# Mutating a nanobody against Klebsiella pneumoniae citrate lyase acyl carrier protein

The target is citrate lyase acyl carrier protein from Klebsiella pneumoniae subsp. pneumoniae: MEMKIDALAGTLESSDVMVRIGPAAQPGIQLEIDSIVKQQFGAAIEQVVRETLAQLGVKQANVVVDDKGALECVLRARVQAAALRAAQQTQLQWSQL

The starting nanobody, numbered sequentially along the chain: DVQLVESGGGLVQPGGSLRLSCAASGRTSSIIAMGWFRQAPGKEREFIGAIFVVSGIPYYALSEKGRFTISRDNSKNTLYLQMNSLRPEDTAVYYCAAKVFYPATGEKEDYWGQGTLVTVSS

This is the structural model for those sequences.
Amino acid sequence: MEMKIDALAGTLESSDVMVRIGPAAQPGIQLEIDSIVKQQFGAAIEQVVRETLAQLGVKQANVVVDDKGALECVLRARVQAAALRAAQQTQLQWSQL
Amino acid sequence: DVQLVESGGGLVQPGGSLRLSCAASGRTSSIIAMGWFRQAPGKEREFIGAIFVVSGIPYYALSEKGRFTISRDNSKNTLYLQMNSLRPEDTAVYYCAAKVFYPATGEKEDYWGQGTLVTVSS
Repeated sequence: MEMKIDALAGTLESSDVMVRIGPAAQPGIQLEIDSIVKQQFGAAIEQVVRETLAQLGVKQANVVVDDKGALECVLRARVQAAALRAAQQTQLQWSQL
Repeated sequence: DVQLVESGGGLVQPGGSLRLSCAASGRTSSIIAMGWFRQAPGKEREFIGAIFVVSGIPYYALSEKGRFTISRDNSKNTLYLQMNSLRPEDTAVYYCAAKVFYPATGEKEDYWGQGTLVTVSS
């Protein structure tokens, strides 16, 4: 799945997370995390982000996560929504997933 | 592993409506997407649409004209296909599919139900 445009999902409200995903010039996932719980949960947040993108087949992207204490399920949903929006999902096929 | 069981198929008149269900069981936490396909007699299996499990975002085949709606009940691990304004050309076996992701290997696997027959005829 190719990231074609910059896209956002989520909010900066308490217990939510803002995820921005866009195309990258270099292979791989360039990930920046800012979280109010970064010292305690930063590695877990990174793992969830990277796992969610792997499930979608995203191999190259710039990703910015601004976490205000979101639950893991909320984080997964925001990452997936942002990635699908950034891919401009007009011709996604079952085989490409 | 994952098991998929479709239900709700049957005989319906043209212009009628029908709701298909697909119950998922087994290792359902590994499912990343669920979808609907159909296969008319003598034709290749055709993609109808799918839904991403975590976000609930649906997507449909380009040929789909808005008569069909895909939804999912997360609490029951059940996928639905609402079919409206049915036509004789909608006669087919309808299949549920699930795409499973294995984090340890990064591999994906498709699971299929046995299908449910929909016949649209006056």

Every structure and every effect on binding described here comes from computation, not experiment.

## G to L at position 35, Y to S at position 59

Scored against the target, this candidate shows a large predicted loss in affinity. In the starting design, binder G35 grazes target W94 and binder Y59 rests against target L92. Leucine may crowd the tryptophan, and serine gives up an aromatic surface, but the mutant has no reliable pose to confirm either idea. The starting design remains the incumbent.

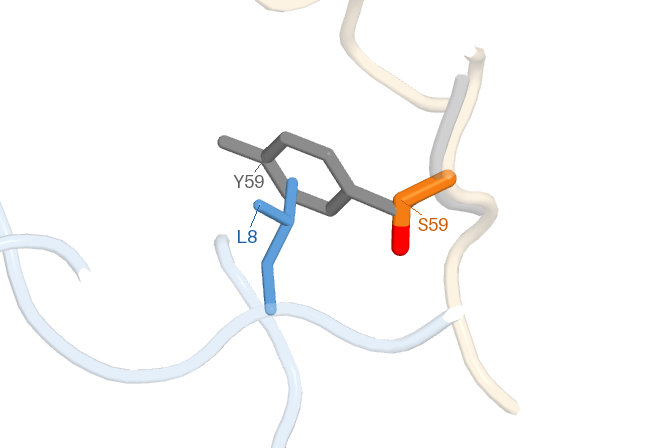
Y to S at position 59 with the old binder laid onto the new pose, showing the old side chain in gray, the new in orange and target L8 in blue. Only one of the repeated predictions is pictured each time, with dashes for its possible hydrogen bonds; some don't hold up in repeat predictions, and the text doesn't count them.

## S to N at position 55, Y to N at position 59

The predicted consequence of these asparagines for complex formation is a loss. Binder S55, in CDR2, hydrogen-bonds to target Q80 through both backbone and side chain. Asparagine may not fit that geometry, and it cannot supply the ring of binder Y59. The candidate's placement is too uncertain to say more.

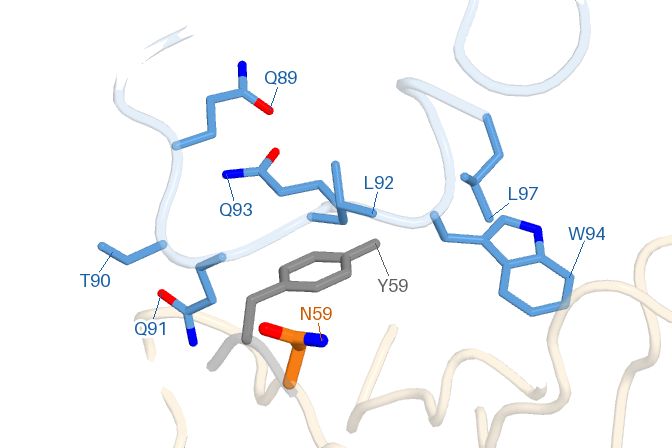
Y to N at position 59, with target Q89 through W94 and L97.

## A to L at position 98, F to T at position 101

With these CDR3 mutations introduced, predicted affinity falls. Binder F101 lies against A54 and Q55 on a target helix, while binder A98 only brushes target W94. Threonine plausibly covers too little of that helix, though the pose is unreliable and the bulkier leucine could also be responsible.

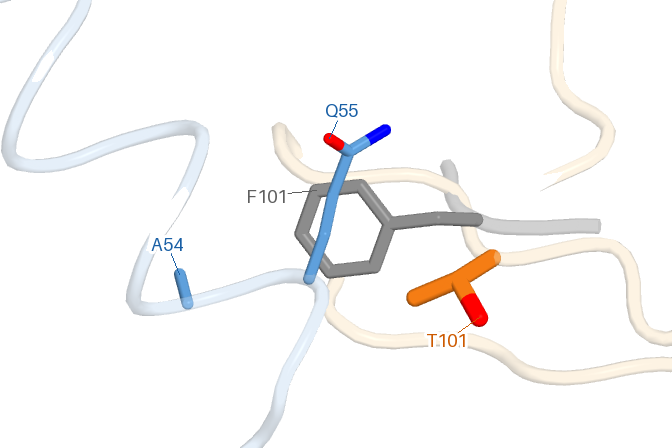
F to T at position 101, with target A54 and Q55.

## F to L at position 52, P to R at position 103

This candidate, scored against the target, shows essentially no change in predicted affinity. Binder L52 keeps the phenylalanine's contacts with target Q80, L92 and L97 but loses L56 and L84. Binder R103 forms a salt bridge with target E51 where proline had no steady contact, yet it also approaches the positive charge of target R76. Gains and costs may cancel, and neither mutation is kept.

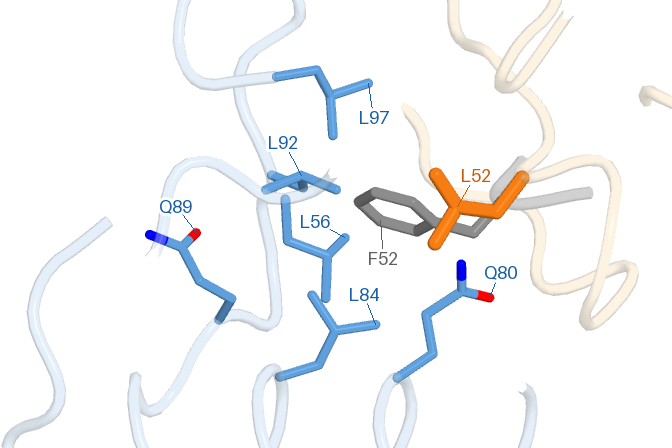
F to L at position 52, among target L56, Q80, L84, L92 and L97.

## Y to W at position 59, F to L at position 101

For complex formation, the computed result of this pair is a loss. Both new side chains are hydrophobic, so shape may matter where binder Y59 meets target L92, or where binder F101 meets target A54 and Q55. No dependable pose emerges to show which.

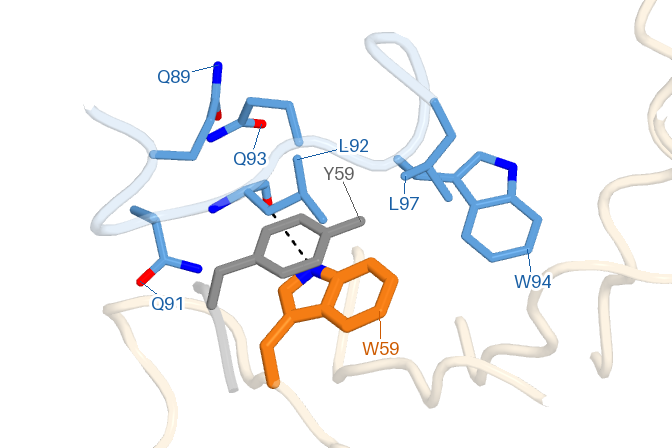
Y to W at position 59, with target Q91, L92, Q93 and W94.

## F to L at position 52, V to A at position 54

With both CDR2 side chains trimmed, predicted affinity rises sharply, making this the new incumbent. Binder L52 gives up target L56 but holds Q80, L84, L92 and L97. Binder A54 touches target R76 and Q80, where valine touched R76 and A77. Nearby, binder Y59 gains target L84, T90 and Q91, while binder I57 loses L84.

Less bulk may let the loop settle better against the target. The same leucine brought no gain alongside R103, which points toward the alanine or the combination.

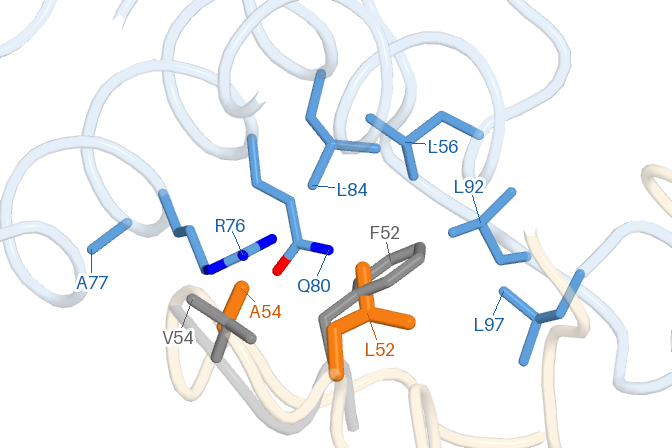
F to L at position 52 and V to A at position 54, with target L56, R76, A77, Q80, L84, L92 and L97.

## A to G at position 54, F to Y at position 101

Scoring this candidate gives a large predicted loss in affinity against the new incumbent. Binder G54 only skims target A77 and Q80, and binder L52 loses target Q80 and L84. Binder Y101 keeps target Q55 but not target A54. Removing the methyl group may leave CDR2 too flexible, though the tyrosine's share is unknown.

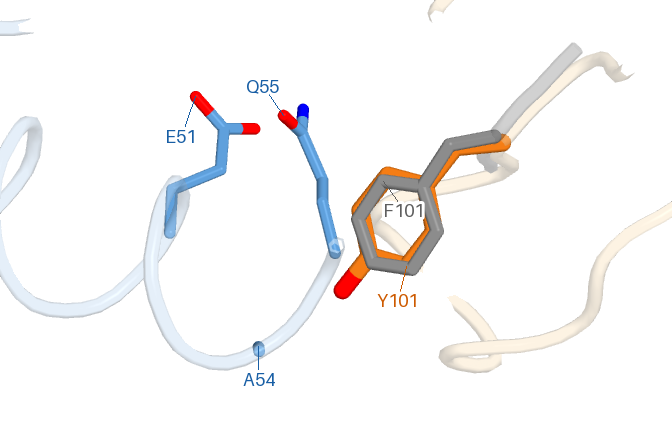
F to Y at position 101, with target E51, A54 and Q55.

## F to R at position 101, D to Y at position 110

The modelled effect on complex formation is a large loss. Binder R101 gains a hydrogen bond to the backbone of target Q55 but leaves target A54. Binder Y110 still touches target W94, without the hydrogen bond aspartate made. A carboxylate is a good partner for an indole NH, so losing it is a plausible cost, as are the CDR2 contacts lost with target Q80, A81 and L84.

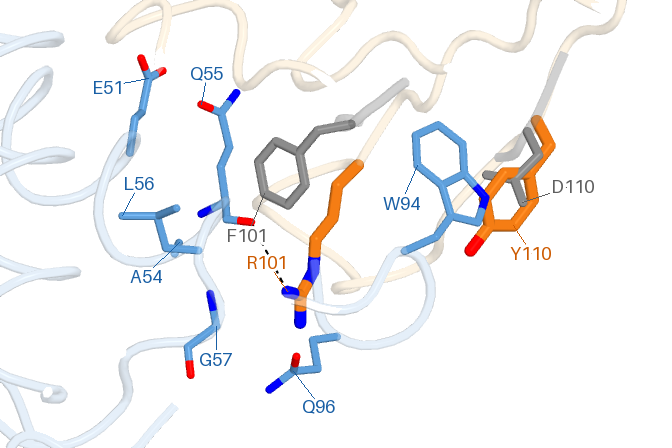
F to R at position 101 and D to Y at position 110, with target E51, A54, Q55 and W94.

## I to R at position 32, L to S at position 52

With these polar residues introduced, predicted affinity drops steeply. In the incumbent, binder I32 leans on target Q55, and binder L52 sits among target Q80, L84, L92 and L97. Serine is probably too small and polar for that leucine-rich patch, but the candidate cannot be placed with confidence, and the arginine may contribute.

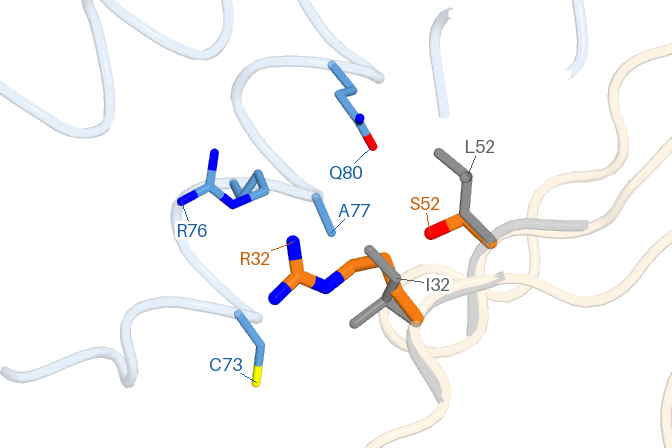
L to S at position 52 and I to R at position 32, with the old binder laid onto the new pose beside target C73, R76, A77 and Q80.

## M to E at position 34, F to W at position 101

Scored against the target, this candidate gains predicted affinity and becomes the incumbent. Binder W101 contacts target E51 and Q55, where phenylalanine contacted A54 and Q55. The larger ring thus spans a full helical turn, which may explain the gain. Binder residue 34 only grazes target W94 before and after, so its contacts suggest no role, though they cannot exclude one.

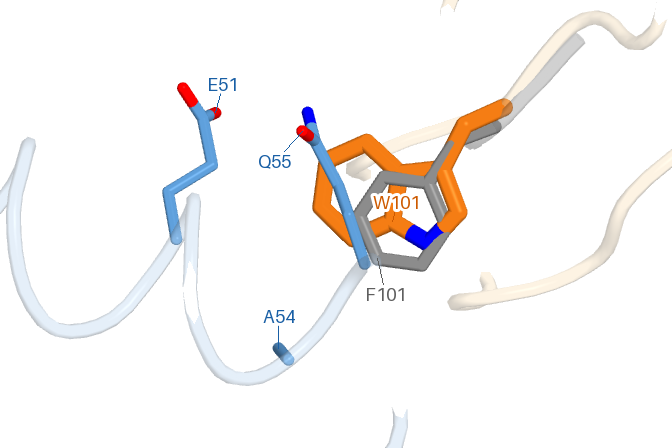
F to W at position 101, with target E51, A54 and Q55.

## P to T at position 58, P to R at position 103

The predicted consequence of replacing both prolines is a gain in complex formation, and both mutations carry forward. Binder R103 turns a glancing contact with target E51 into a salt bridge, again near the like charge of target R76. Binder residue 58 has no steady target contact in either form, but threonine could relax the backbone. Its neighbor I57 regains target L84, while binder L52 loses target L92. Either mutation could account for the gain.

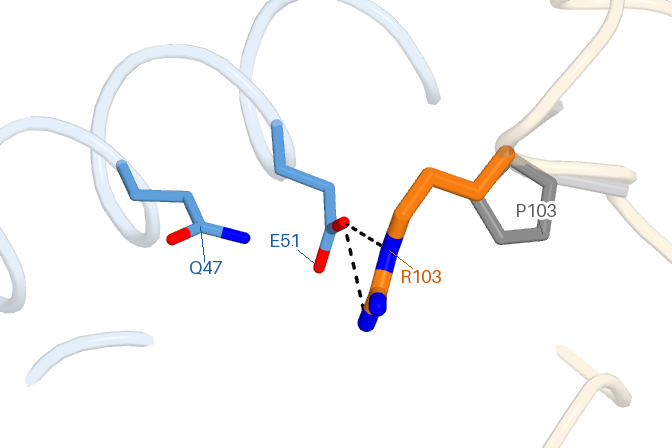
P to R at position 103, with target Q47 and E51.

## A to S at position 50, K to F at position 99

With this pair in place, predicted affinity falls far below the incumbent's. Binder residue 50 still touches target W94, and binder residue 99 still touches W94 and L97, so their direct contacts do not explain it. Elsewhere, binder F47 loses target W94, binder L52 loses target L97, and binder Y59 loses a hydrogen bond to the target Q89 backbone. Added bulk or polarity around the tryptophan may shift the surrounding fit.

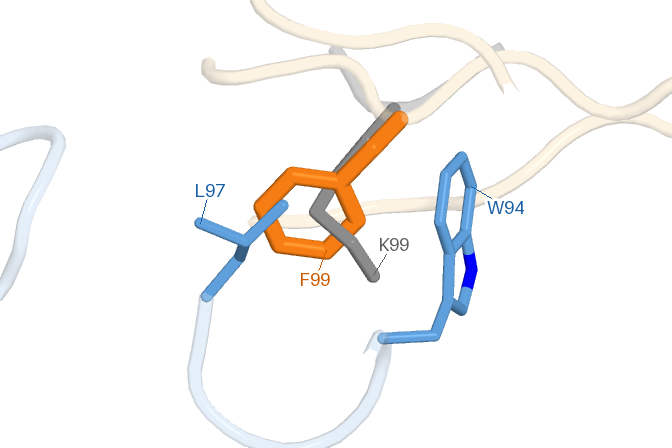
K to F at position 99, with target W94 and L97.

## S to W at position 55, Y to I at position 59

This candidate scores as a large loss in predicted affinity. Tryptophan is unlikely to reproduce the close hydrogen bonding of binder S55 to target Q80. Isoleucine lacks the hydroxyl and ring with which binder Y59 engages the target loop from Q89 to L92. Both explanations are inferences, since the mutant has no trustworthy pose.

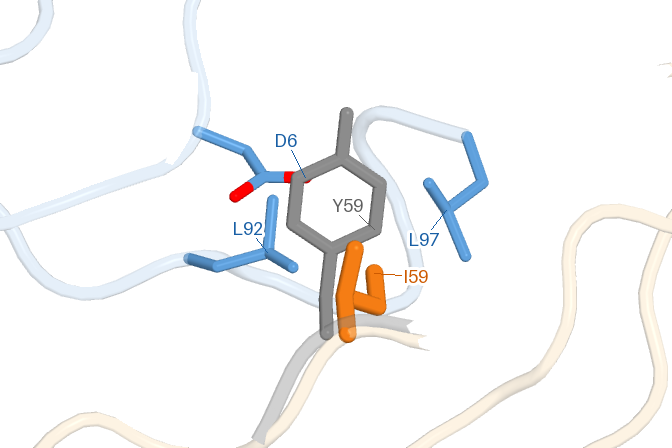
Y to I at position 59, with the old binder laid onto the new pose beside target D6, L92 and L97.

## E to M at position 34, R to S at position 103

These mutations make about no difference to predicted complex formation, so the incumbent stays. Binder S103 gives up the salt bridge to target E51 but also removes the charge near target R76, while binder M34 remains marginal to target W94. Binder A33, L52 and A54 pick up target W94, L92 and Q80, respectively, which may compensate. The salt bridge appears dispensable.

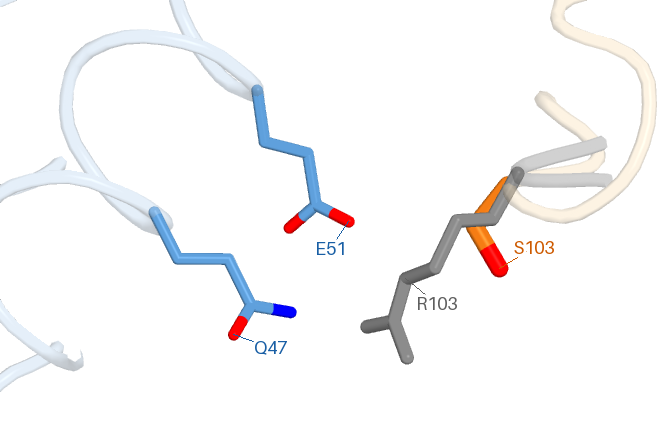
R to S at position 103, with target Q47 and E51.

## W to Y at position 101, R to S at position 103

With both introduced, predicted affinity holds roughly steady, and the incumbent is retained. Binder Y101 keeps target Q55 but loses E51, which binder S103 scarcely reaches. A new backbone hydrogen bond from binder A54 to target Q80 may offset this. Tyrosine being tolerated here suggests that glycine drove the earlier loss with G54 and Y101, although the backgrounds differ.

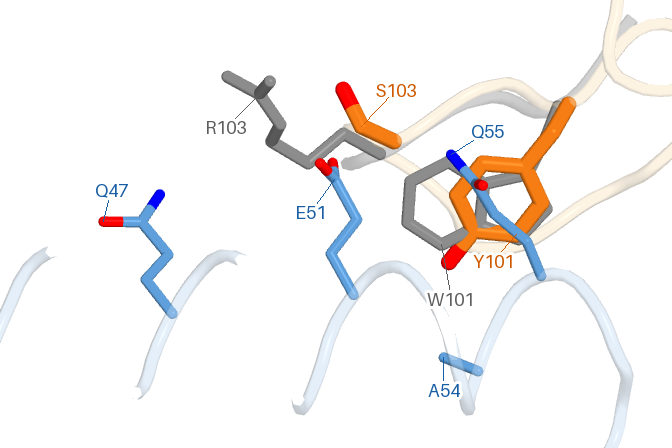
W to Y at position 101 and R to S at position 103, with target Q47, E51, A54 and Q55.

## The final design and what the target wants

The best design carries E34, L52, A54, T58, W101 and R103, with a confidently modelled interface and far better predicted binding than the start: DVQLVESGGGLVQPGGSLRLSCAASGRTSSIIAEGWFRQAPGKEREFIGAILVASGITYYALSEKGRFTISRDNSKNTLYLQMNSLRPEDTAVYYCAAKVWYRATGEKEDYWGQGTLVTVSS

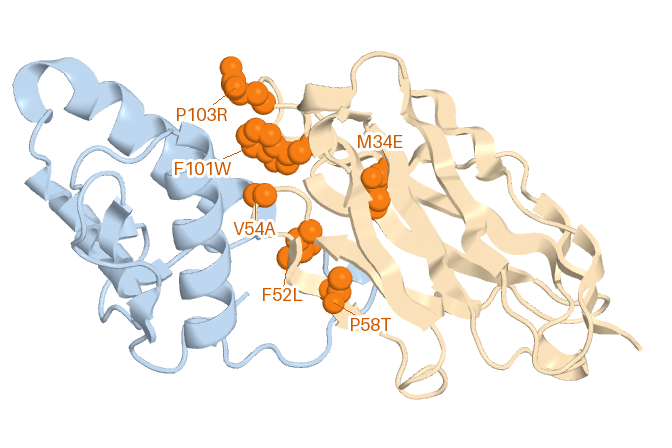
The final complex, with the target pale blue, the binder pale orange and side chains that differ from the start as orange spheres.

Mutations came in pairs, so preferences at single positions are inferences. Along the target helix from R76 to L84, the predictions favor a compact binder CDR2: hydrophobic L52 and I57, small A54, and S55 hydrogen-bonding to target Q80. They favor binder Y59 against the target loop from Q89 to L92, as every candidate replacing it fares worse.

Around target W94, they favor keeping the binder's aromatic F37 and F47, small A50 and A97, long K99 and hydrogen-bonding D110. Beside target Q55, they favor binder I32 and a large aromatic at 101, with tryptophan carried forward and tyrosine tolerated. Binder E34 and R103 look optional.

The predictions argue against glycine at binder position 54, serine at 52, larger residues at 55, nonaromatic residues at 101, and extra bulk around target W94.